The target is a DUF3489 domain-containing protein from Alphaproteobacteria. Its site is a helical stretch and the loop leading into it, where small residues that leave the backbone exposed lie among aromatic and positively charged side chains.

Target sequence: MKATKPATPAAAQPEPATSRPPREGTKAAQVVEMLGKTEGVTVSQISEATGWLPHSVRGFLAGALKKTHGMAAVSEAAEGGRVYRLAAGGSQ

The starting design is a helical minibinder of 94 residues: SRERAILREFAAVAGPGGDDPAFYIANLYIGFYDPDTGTLDERGIAEQVEELREDPREAERIERALERFIRRHPEGAAAFMRFLREELRRLRAR

Computed backbone of the complex, before any changes:
């Protein structure tokens, strides 16, 4: 029995704490999985893995991840480029 | 509202896979601008533009796409478009 609930239309609940994971098998789901890694990921790594252009990756991280999926990414500068990971929104 | 219609039109022009740099601009709009209040998260936008220092060719493509979008929609979300253009200009001038 699967307990995972698909995204439900929320007429009155546009809260960031309510995650709406991407559909399985999509590029967005792949990105979210990569962001879950402890070491995080760079834009280049996401771009190579998904085939998305860098501006599409940056756009996804800046906008759609939060607005469409209810998740947030944090980032920090590092030697190999800026590293992104999912924010610990009370779930870890 | 009018800003949402512009964004839908913009996304349709940018193509289904988001291959056009306009996709980046649209995502910054939805993430950092509230058209109902006119509130612009200037710090958030500036931080995103600063990340483009690692990729100046992409920054240039985004700037060109923004100028094209402003020409097509001169009144749409003017505060957002003007602020983003200034930030991209500052990045390029450095």
């Amino acid at each position: 029995m699967k307990a995972t609930k698909p995204a439900t239309p929320a007429a009155a609940q546009p809260e960031p704490a309510t995650s709406r994971p991407p559909r399985e098998g999509t590029k967005a789901a792949q990105v979210v999985e990569m962001l879950g890694k402890t070491e995080g990921v760079t834009v280049s790594q996401i771009s190579e893995a998904t085939g998305w252009l860098p501006h599409s990756v940056r756009g996804f991280l800046a906008g759609a991840l939060k607005k469409t999926h209810g998740m947030a990414a944090v980032s920090e500068a590092a030697e190999g480029g800026r590293v992104y990971r999912l924010a610990a929104g009370g779930s870890q | 509202s009018r800003e949402r219609a512009i964004l839908r039109e913009f996304a349709a022009v940018a193509g289904p896979g988001g291959d056009d740099p306009a996709f980046y601009i649209a995502n910054l709009y939805i993430g950092f601008y509230d058209p109902d209040t006119g509130t612009l998260d200037e710090r958030g936008i500036a931080e995103q533009v600063e990340e483009l220092r690692e990729d100046p060719r992409e920054a240039e493509r985004i700037e060109r796409a923004l100028e094209r979008f402003i020409r097509r929609h001169p009144e749409g979300a003017a505060a957002f478009m003007r602020f983003l253009r200034e930030e991209l200009r500052r990045l390029r001038a450095r």

All structures and outcomes here are computed predictions, and none has been tested by experiment. Each mutant is made from the best design so far, the incumbent, and compared with it. Mutations always refer to binder residues.

The first mutant combines G18D and F23L. The backbone of binder G18, in a loop, hydrogen-bonds to target S56, while F23 in helix 2 rests against target S56 and G59. The interface after these mutations is plausibly much less stable. The model finds no reliable binding pose. The loop may need glycine's flexibility, or leucine may cover the target helix less well than a ring, but the pair cannot separate these explanations.

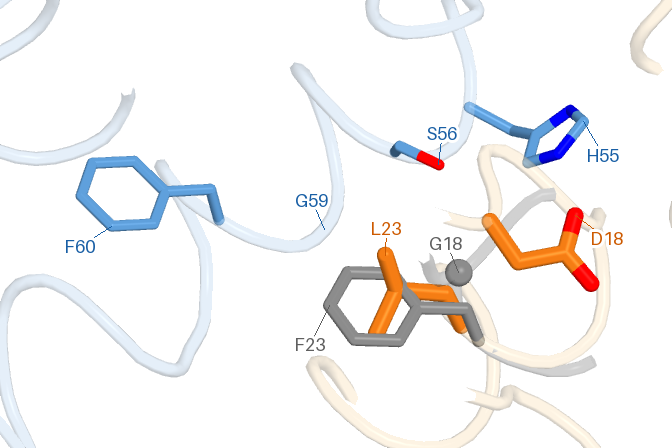
G18D and F23L, overlaid on the earlier pose near target H55, S56, G59 and F60, with old side chains gray, new ones orange and target residues blue. In every panel, a dashed line is a polar contact in that particular model; some don't hold up in repeat predictions, and the text doesn't count them.

D20K reverses the charge of a loop residue that only grazes target H55. This variant is predicted to perform far worse than the incumbent, and its placement becomes uncertain. So light a contact does not explain the loss, though a lysine may be unwelcome near an already positive site.

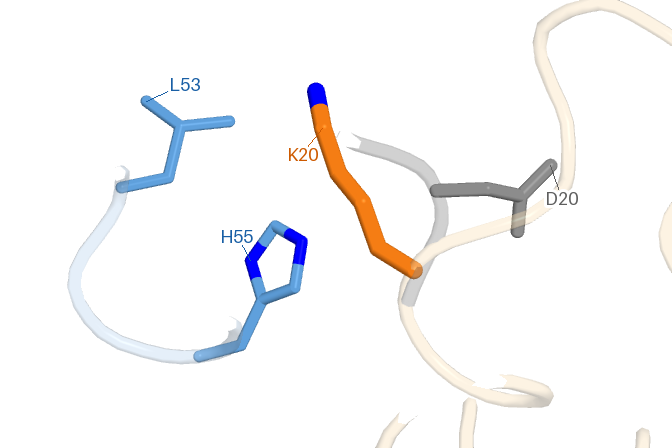
D20K beside target L53 and H55.

N27A shortens a helix 2 residue that lies against target G59 and G63 and hydrogen-bonds to the backbone of target A64. The predicted effect on binding is strongly detrimental. No dependable pose remains, probably because alanine can neither reach the exposed backbone nor offer it a polar partner.

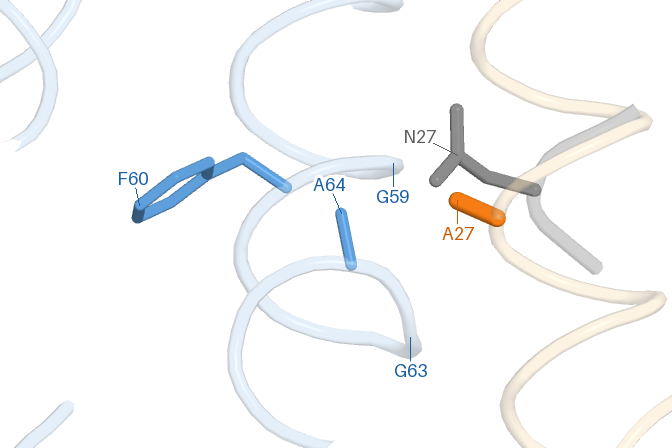
N27A with target G59, F60, G63 and A64.

L52Y puts an aromatic ring in helix 3, where the leucine packs against target R58. In the model, this seems to hurt binding badly. The binder has no convincing placement, which suggests that tyrosine is too large or the wrong shape for the space.

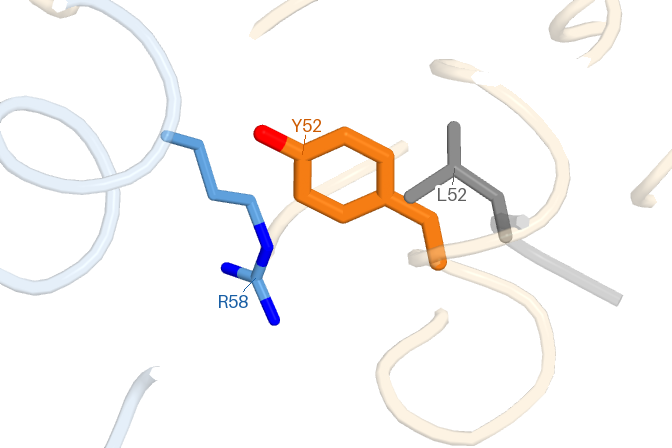
L52Y next to target R58.

D19N and E51L come together. The backbone of binder D19 hydrogen-bonds to target H55, and E51 in helix 3 touches target R82 and Y84, with a hydrogen bond to the latter. Predicted binding goes up, and this mutant becomes the incumbent.

N19 now hydrogen-bonds to the backbone of target G51 and L53 and packs against L53, while L51 just brushes target R58. Binder F23 trades target G59 for W52, and binder Y24 and L52 leave target R58. Unlike aspartate, asparagine can donate side-chain hydrogen bonds, which may suit the target's open loop. Either mutation could nevertheless be responsible for the gain.

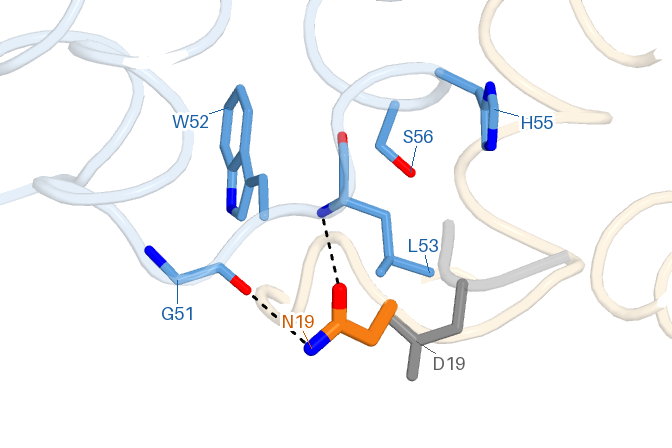
D19N among target G51, W52, L53, H55 and S56.

Y24T and N27H both alter helix 2. In the incumbent, Y24 leans on target H55, and N27 contacts target G59 and bonds to the backbone of target A64. The resulting interface is plausibly far less stable, with no trustworthy pose. Threonine gives up a broad ring and histidine may not fit where the amide did, so either could be at fault.

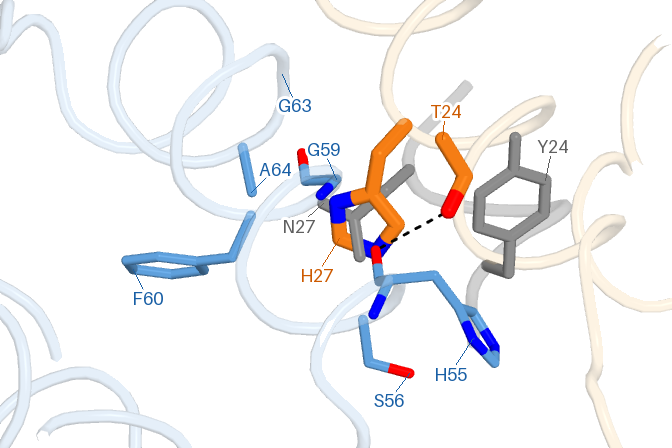
Y24T and N27H facing target H55, S56, G59, F60, G63 and A64.

The next mutant pairs G18H with E54Y. Binder G18 still makes its backbone bond to target S56, and E54 in helix 3 lies at the fringe of target R58. Against the target, the variant is expected to do much worse than the incumbent. The model cannot settle on a complex. A ring in place of glycine could distort the loop, although the tyrosine may also contribute.

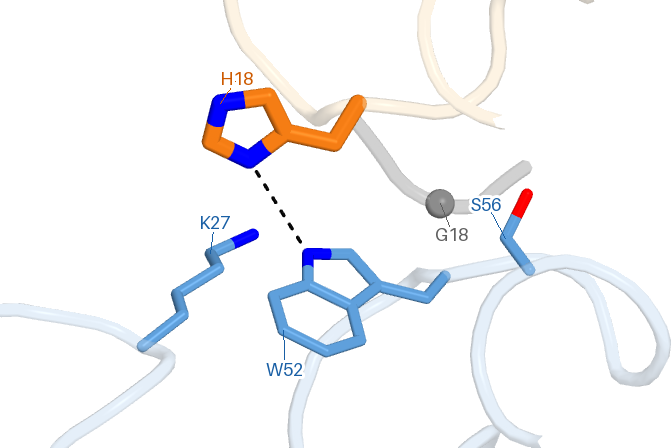
G18H near target K27, W52 and S56.

G18A and N19E change neighboring loop residues: the glycine bonded to target S56 and the asparagine bonded to the backbone of target G51 and L53. Their computed effect on binding is severely unfavorable, and the pose is no longer well defined. Glutamate lacks the amide's hydrogen-bond donor, and even alanine may constrain the loop. Every replacement of G18 so far has fared poorly, but always alongside another mutation.

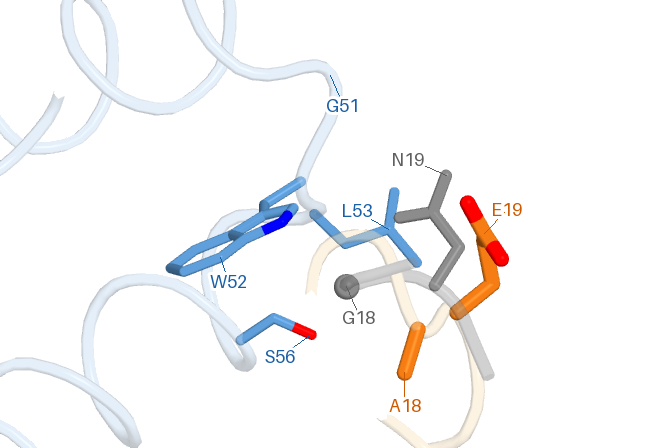
G18A and N19E alongside target G51, W52, L53 and S56.

D55E lengthens a loop residue after helix 3 that has no lasting contact with the target. In the prediction, it seems to help binding, and it is carried forward. E55 forms a salt bridge with target R58, while binder L51 settles against the same arginine and binder N27 touches target F60. The extra methylene probably brings the same negative charge within reach of a partner.

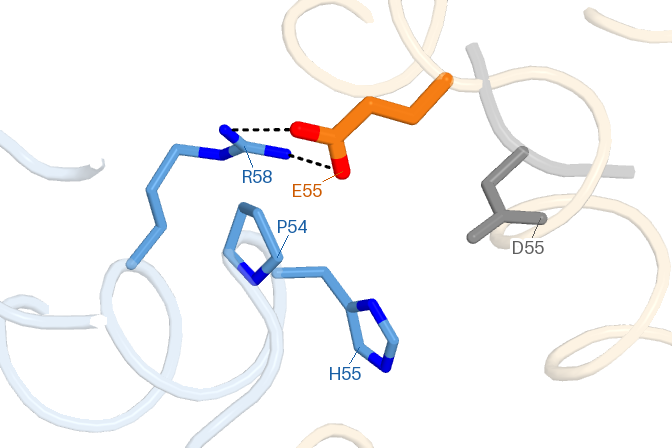
D55E with target P54, H55 and R58.

F32V shrinks a helix 2 residue that packs against target A62. Modelled binding goes down sharply. Valine makes no persistent target contact, and binder F23 and N27 both lose target F60, although the backbones of binder I30 and Y33 gain hydrogen bonds to target K67. The large ring likely reaches a surface that valine cannot, and may help keep the helix seated.

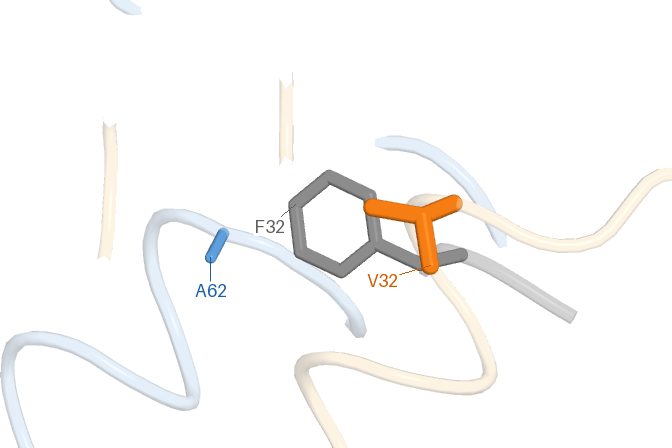
F32V opposite target A62.

L52D introduces a charge at a leucine that now packs against target H55. The interface after this mutation is plausibly a great deal less stable. No credible pose emerges. Since tyrosine also fared badly here, the position seems to need both leucine's nonpolar character and its moderate size.

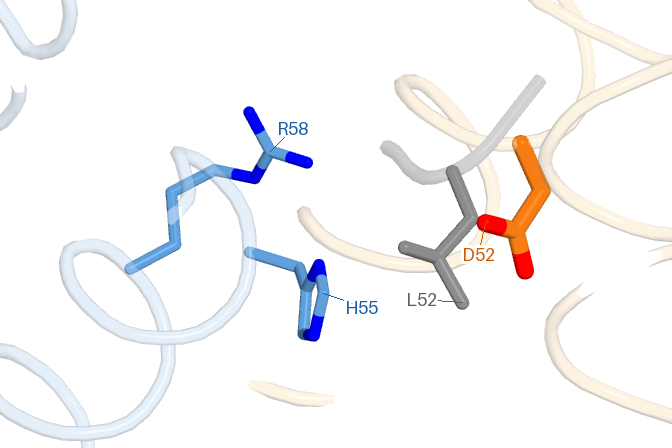
L52D, overlaid on the earlier pose near target H55 and R58.

Y24F removes the hydroxyl from a ring that touches target H55 and G59. This variant is predicted to perform better than the incumbent and takes its place. F24 keeps the contact with H55 and loses the one with G59. The contacts alone do not explain the gain, but burying a hydroxyl without a partner is costly, and phenylalanine may avoid that cost.

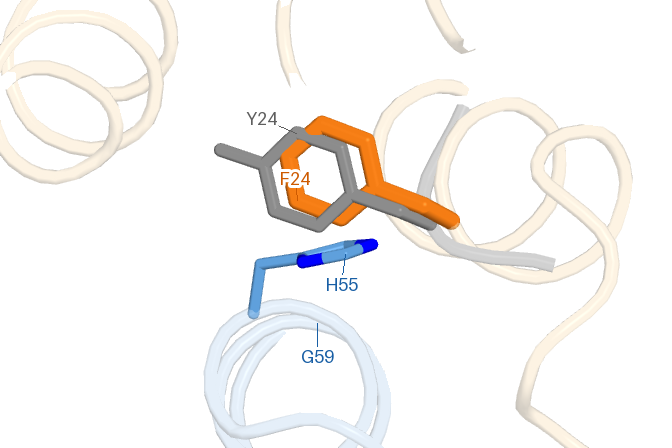
Y24F against target H55 and G59.

F24L replaces that same ring, which rests on target H55, with a branched aliphatic side chain. The expected effect on binding is heavily detrimental. The model can no longer place the binder with confidence. Being nonpolar is apparently not enough: tyrosine and phenylalanine both support a pose, whereas leucine and the earlier threonine double mutant do not, pointing to a need for a flat aromatic face.

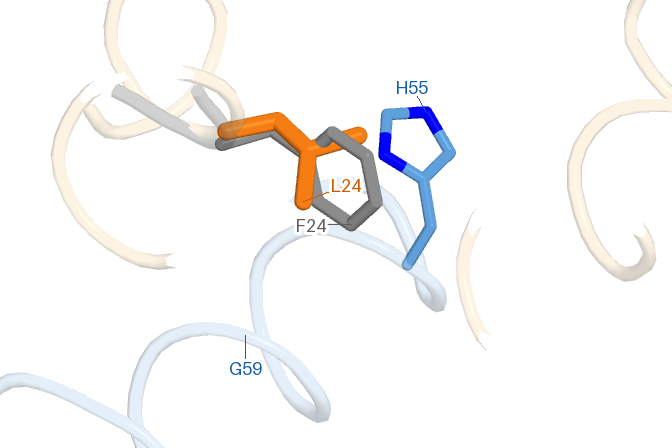
F24L beside target H55 and G59.

N27H now appears with E58I. Binder N27 touches target G59 and bonds to the backbone of target A64, while E58 in helix 4 lies against target L53 and H55. The pair seems to hurt predicted binding greatly, leaving the pose unresolved. The blame cannot be divided, but the result fits the earlier hints that position 27 needs asparagine's particular geometry.

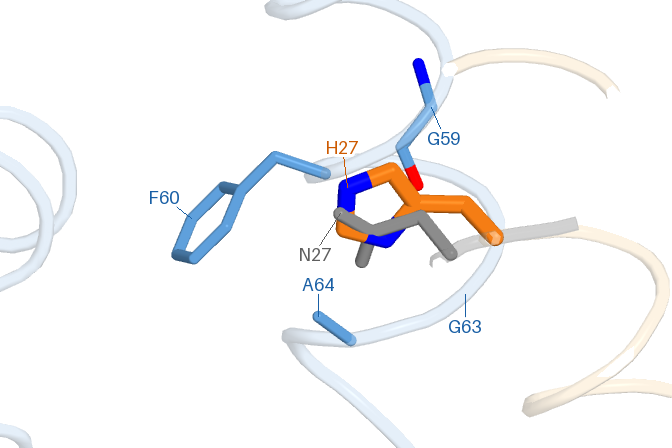
N27H with target G59, F60, G63 and A64.

I62S places a small polar residue in helix 4, where isoleucine packs against target H55. Computed binding falls steeply, and no reliable pose survives. Serine probably leaves a gap in the nonpolar wall that binder F24, L52 and I62 build around the histidine.

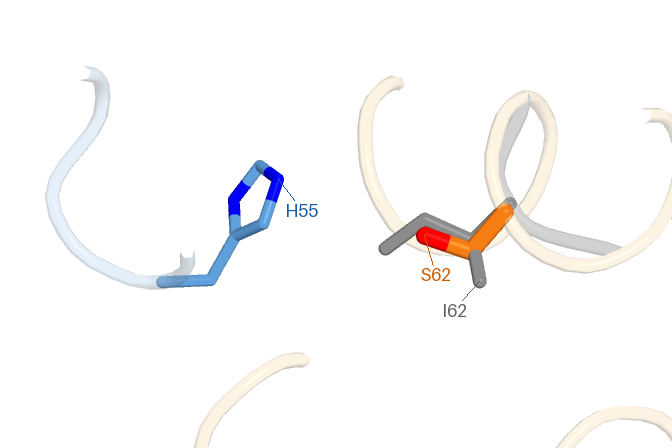
I62S, overlaid on the earlier pose next to target H55.

E58Y alone alters the helix 4 glutamate that contacts target L53 and H55. The interface is plausibly much less stable afterward. The binder's position is again uncertain. Both tyrosine and the earlier isoleucine remove a negative charge and a flexible chain, so one or both of those features may matter at this positive site.

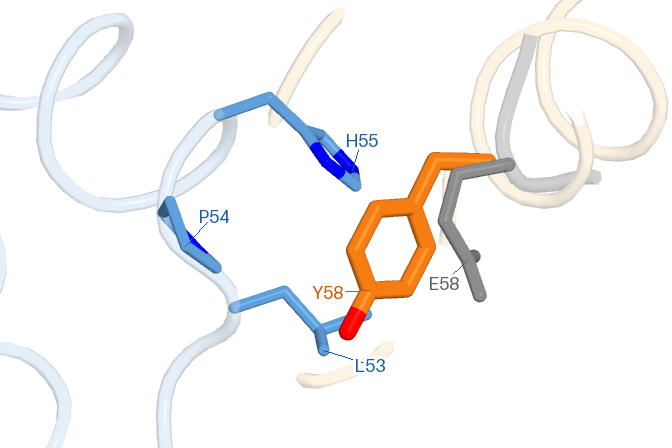
E58Y, overlaid on the earlier pose near target L53, P54 and H55.

F83L changes a helix 5 residue with no sustained target contact. The variant is predicted to perform far worse than the incumbent. Leucine makes no sustained contact either, so the interface offers no explanation. The phenylalanine may instead support the binder's own fold.

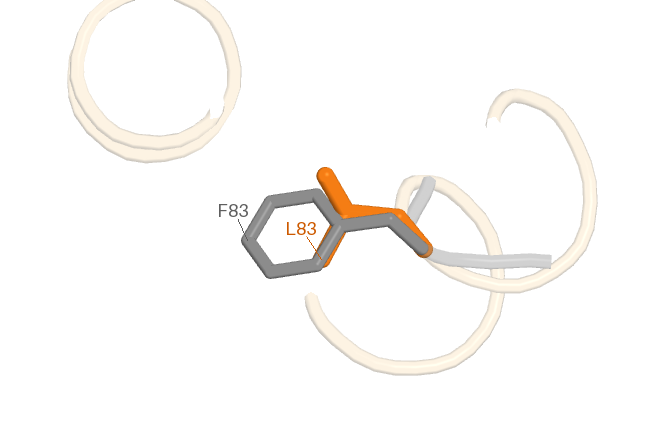
F83L, with no target residue close enough to be drawn.

The best design overall carries D19N, E51L, D55E and Y24F. It is predicted to bind far better than the starting design, and its modelled interface is confident.

Final sequence: SRERAILREFAAVAGPGGNDPAFFIANLYIGFYDPDTGTLDERGIAEQVELLREEPREAERIERALERFIRRHPEGAAAFMRFLREELRRLRAR

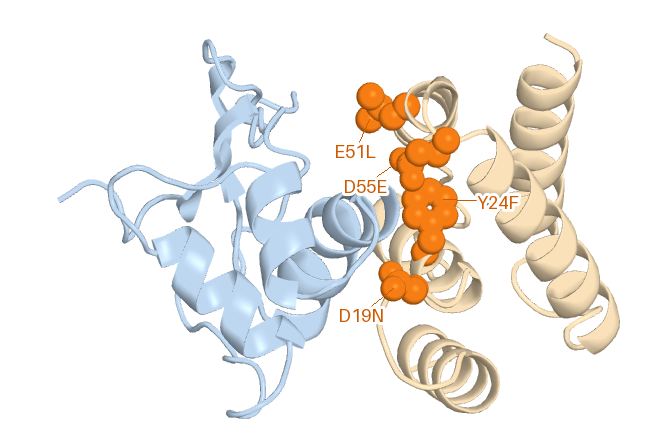
The final complex, with the target pale blue, the binder pale orange and the side chains that differ from the start as orange spheres.

For this target, the predictions favor enclosing target H55 with an aromatic ring at binder position 24, preferably phenylalanine, and aliphatic side chains at L52 and I62. Binder E55 and E58 complete that enclosure, with E55 long enough to hydrogen-bond to the histidine and form a salt bridge with target R58, against which binder L51 also packs.

Where the target exposes its backbone, the favored design offers amides: binder N19 for target G51 and L53, and binder N27 for target A64. Large nonpolar side chains cover the rest, with binder F23 on target W52, S56 and F60, I30 on target G63, and F32 on target A62. Binder G18, bonded to target S56, is best kept, although neither it nor N19, F23 or L51 was tested in isolation.

The predictions argue against lysine at binder position 20, aspartate or tyrosine at 52, tyrosine at 58, and smaller side chains at 24, 27, 32 or 62. They also favor keeping binder F83, even though it lies away from the interface.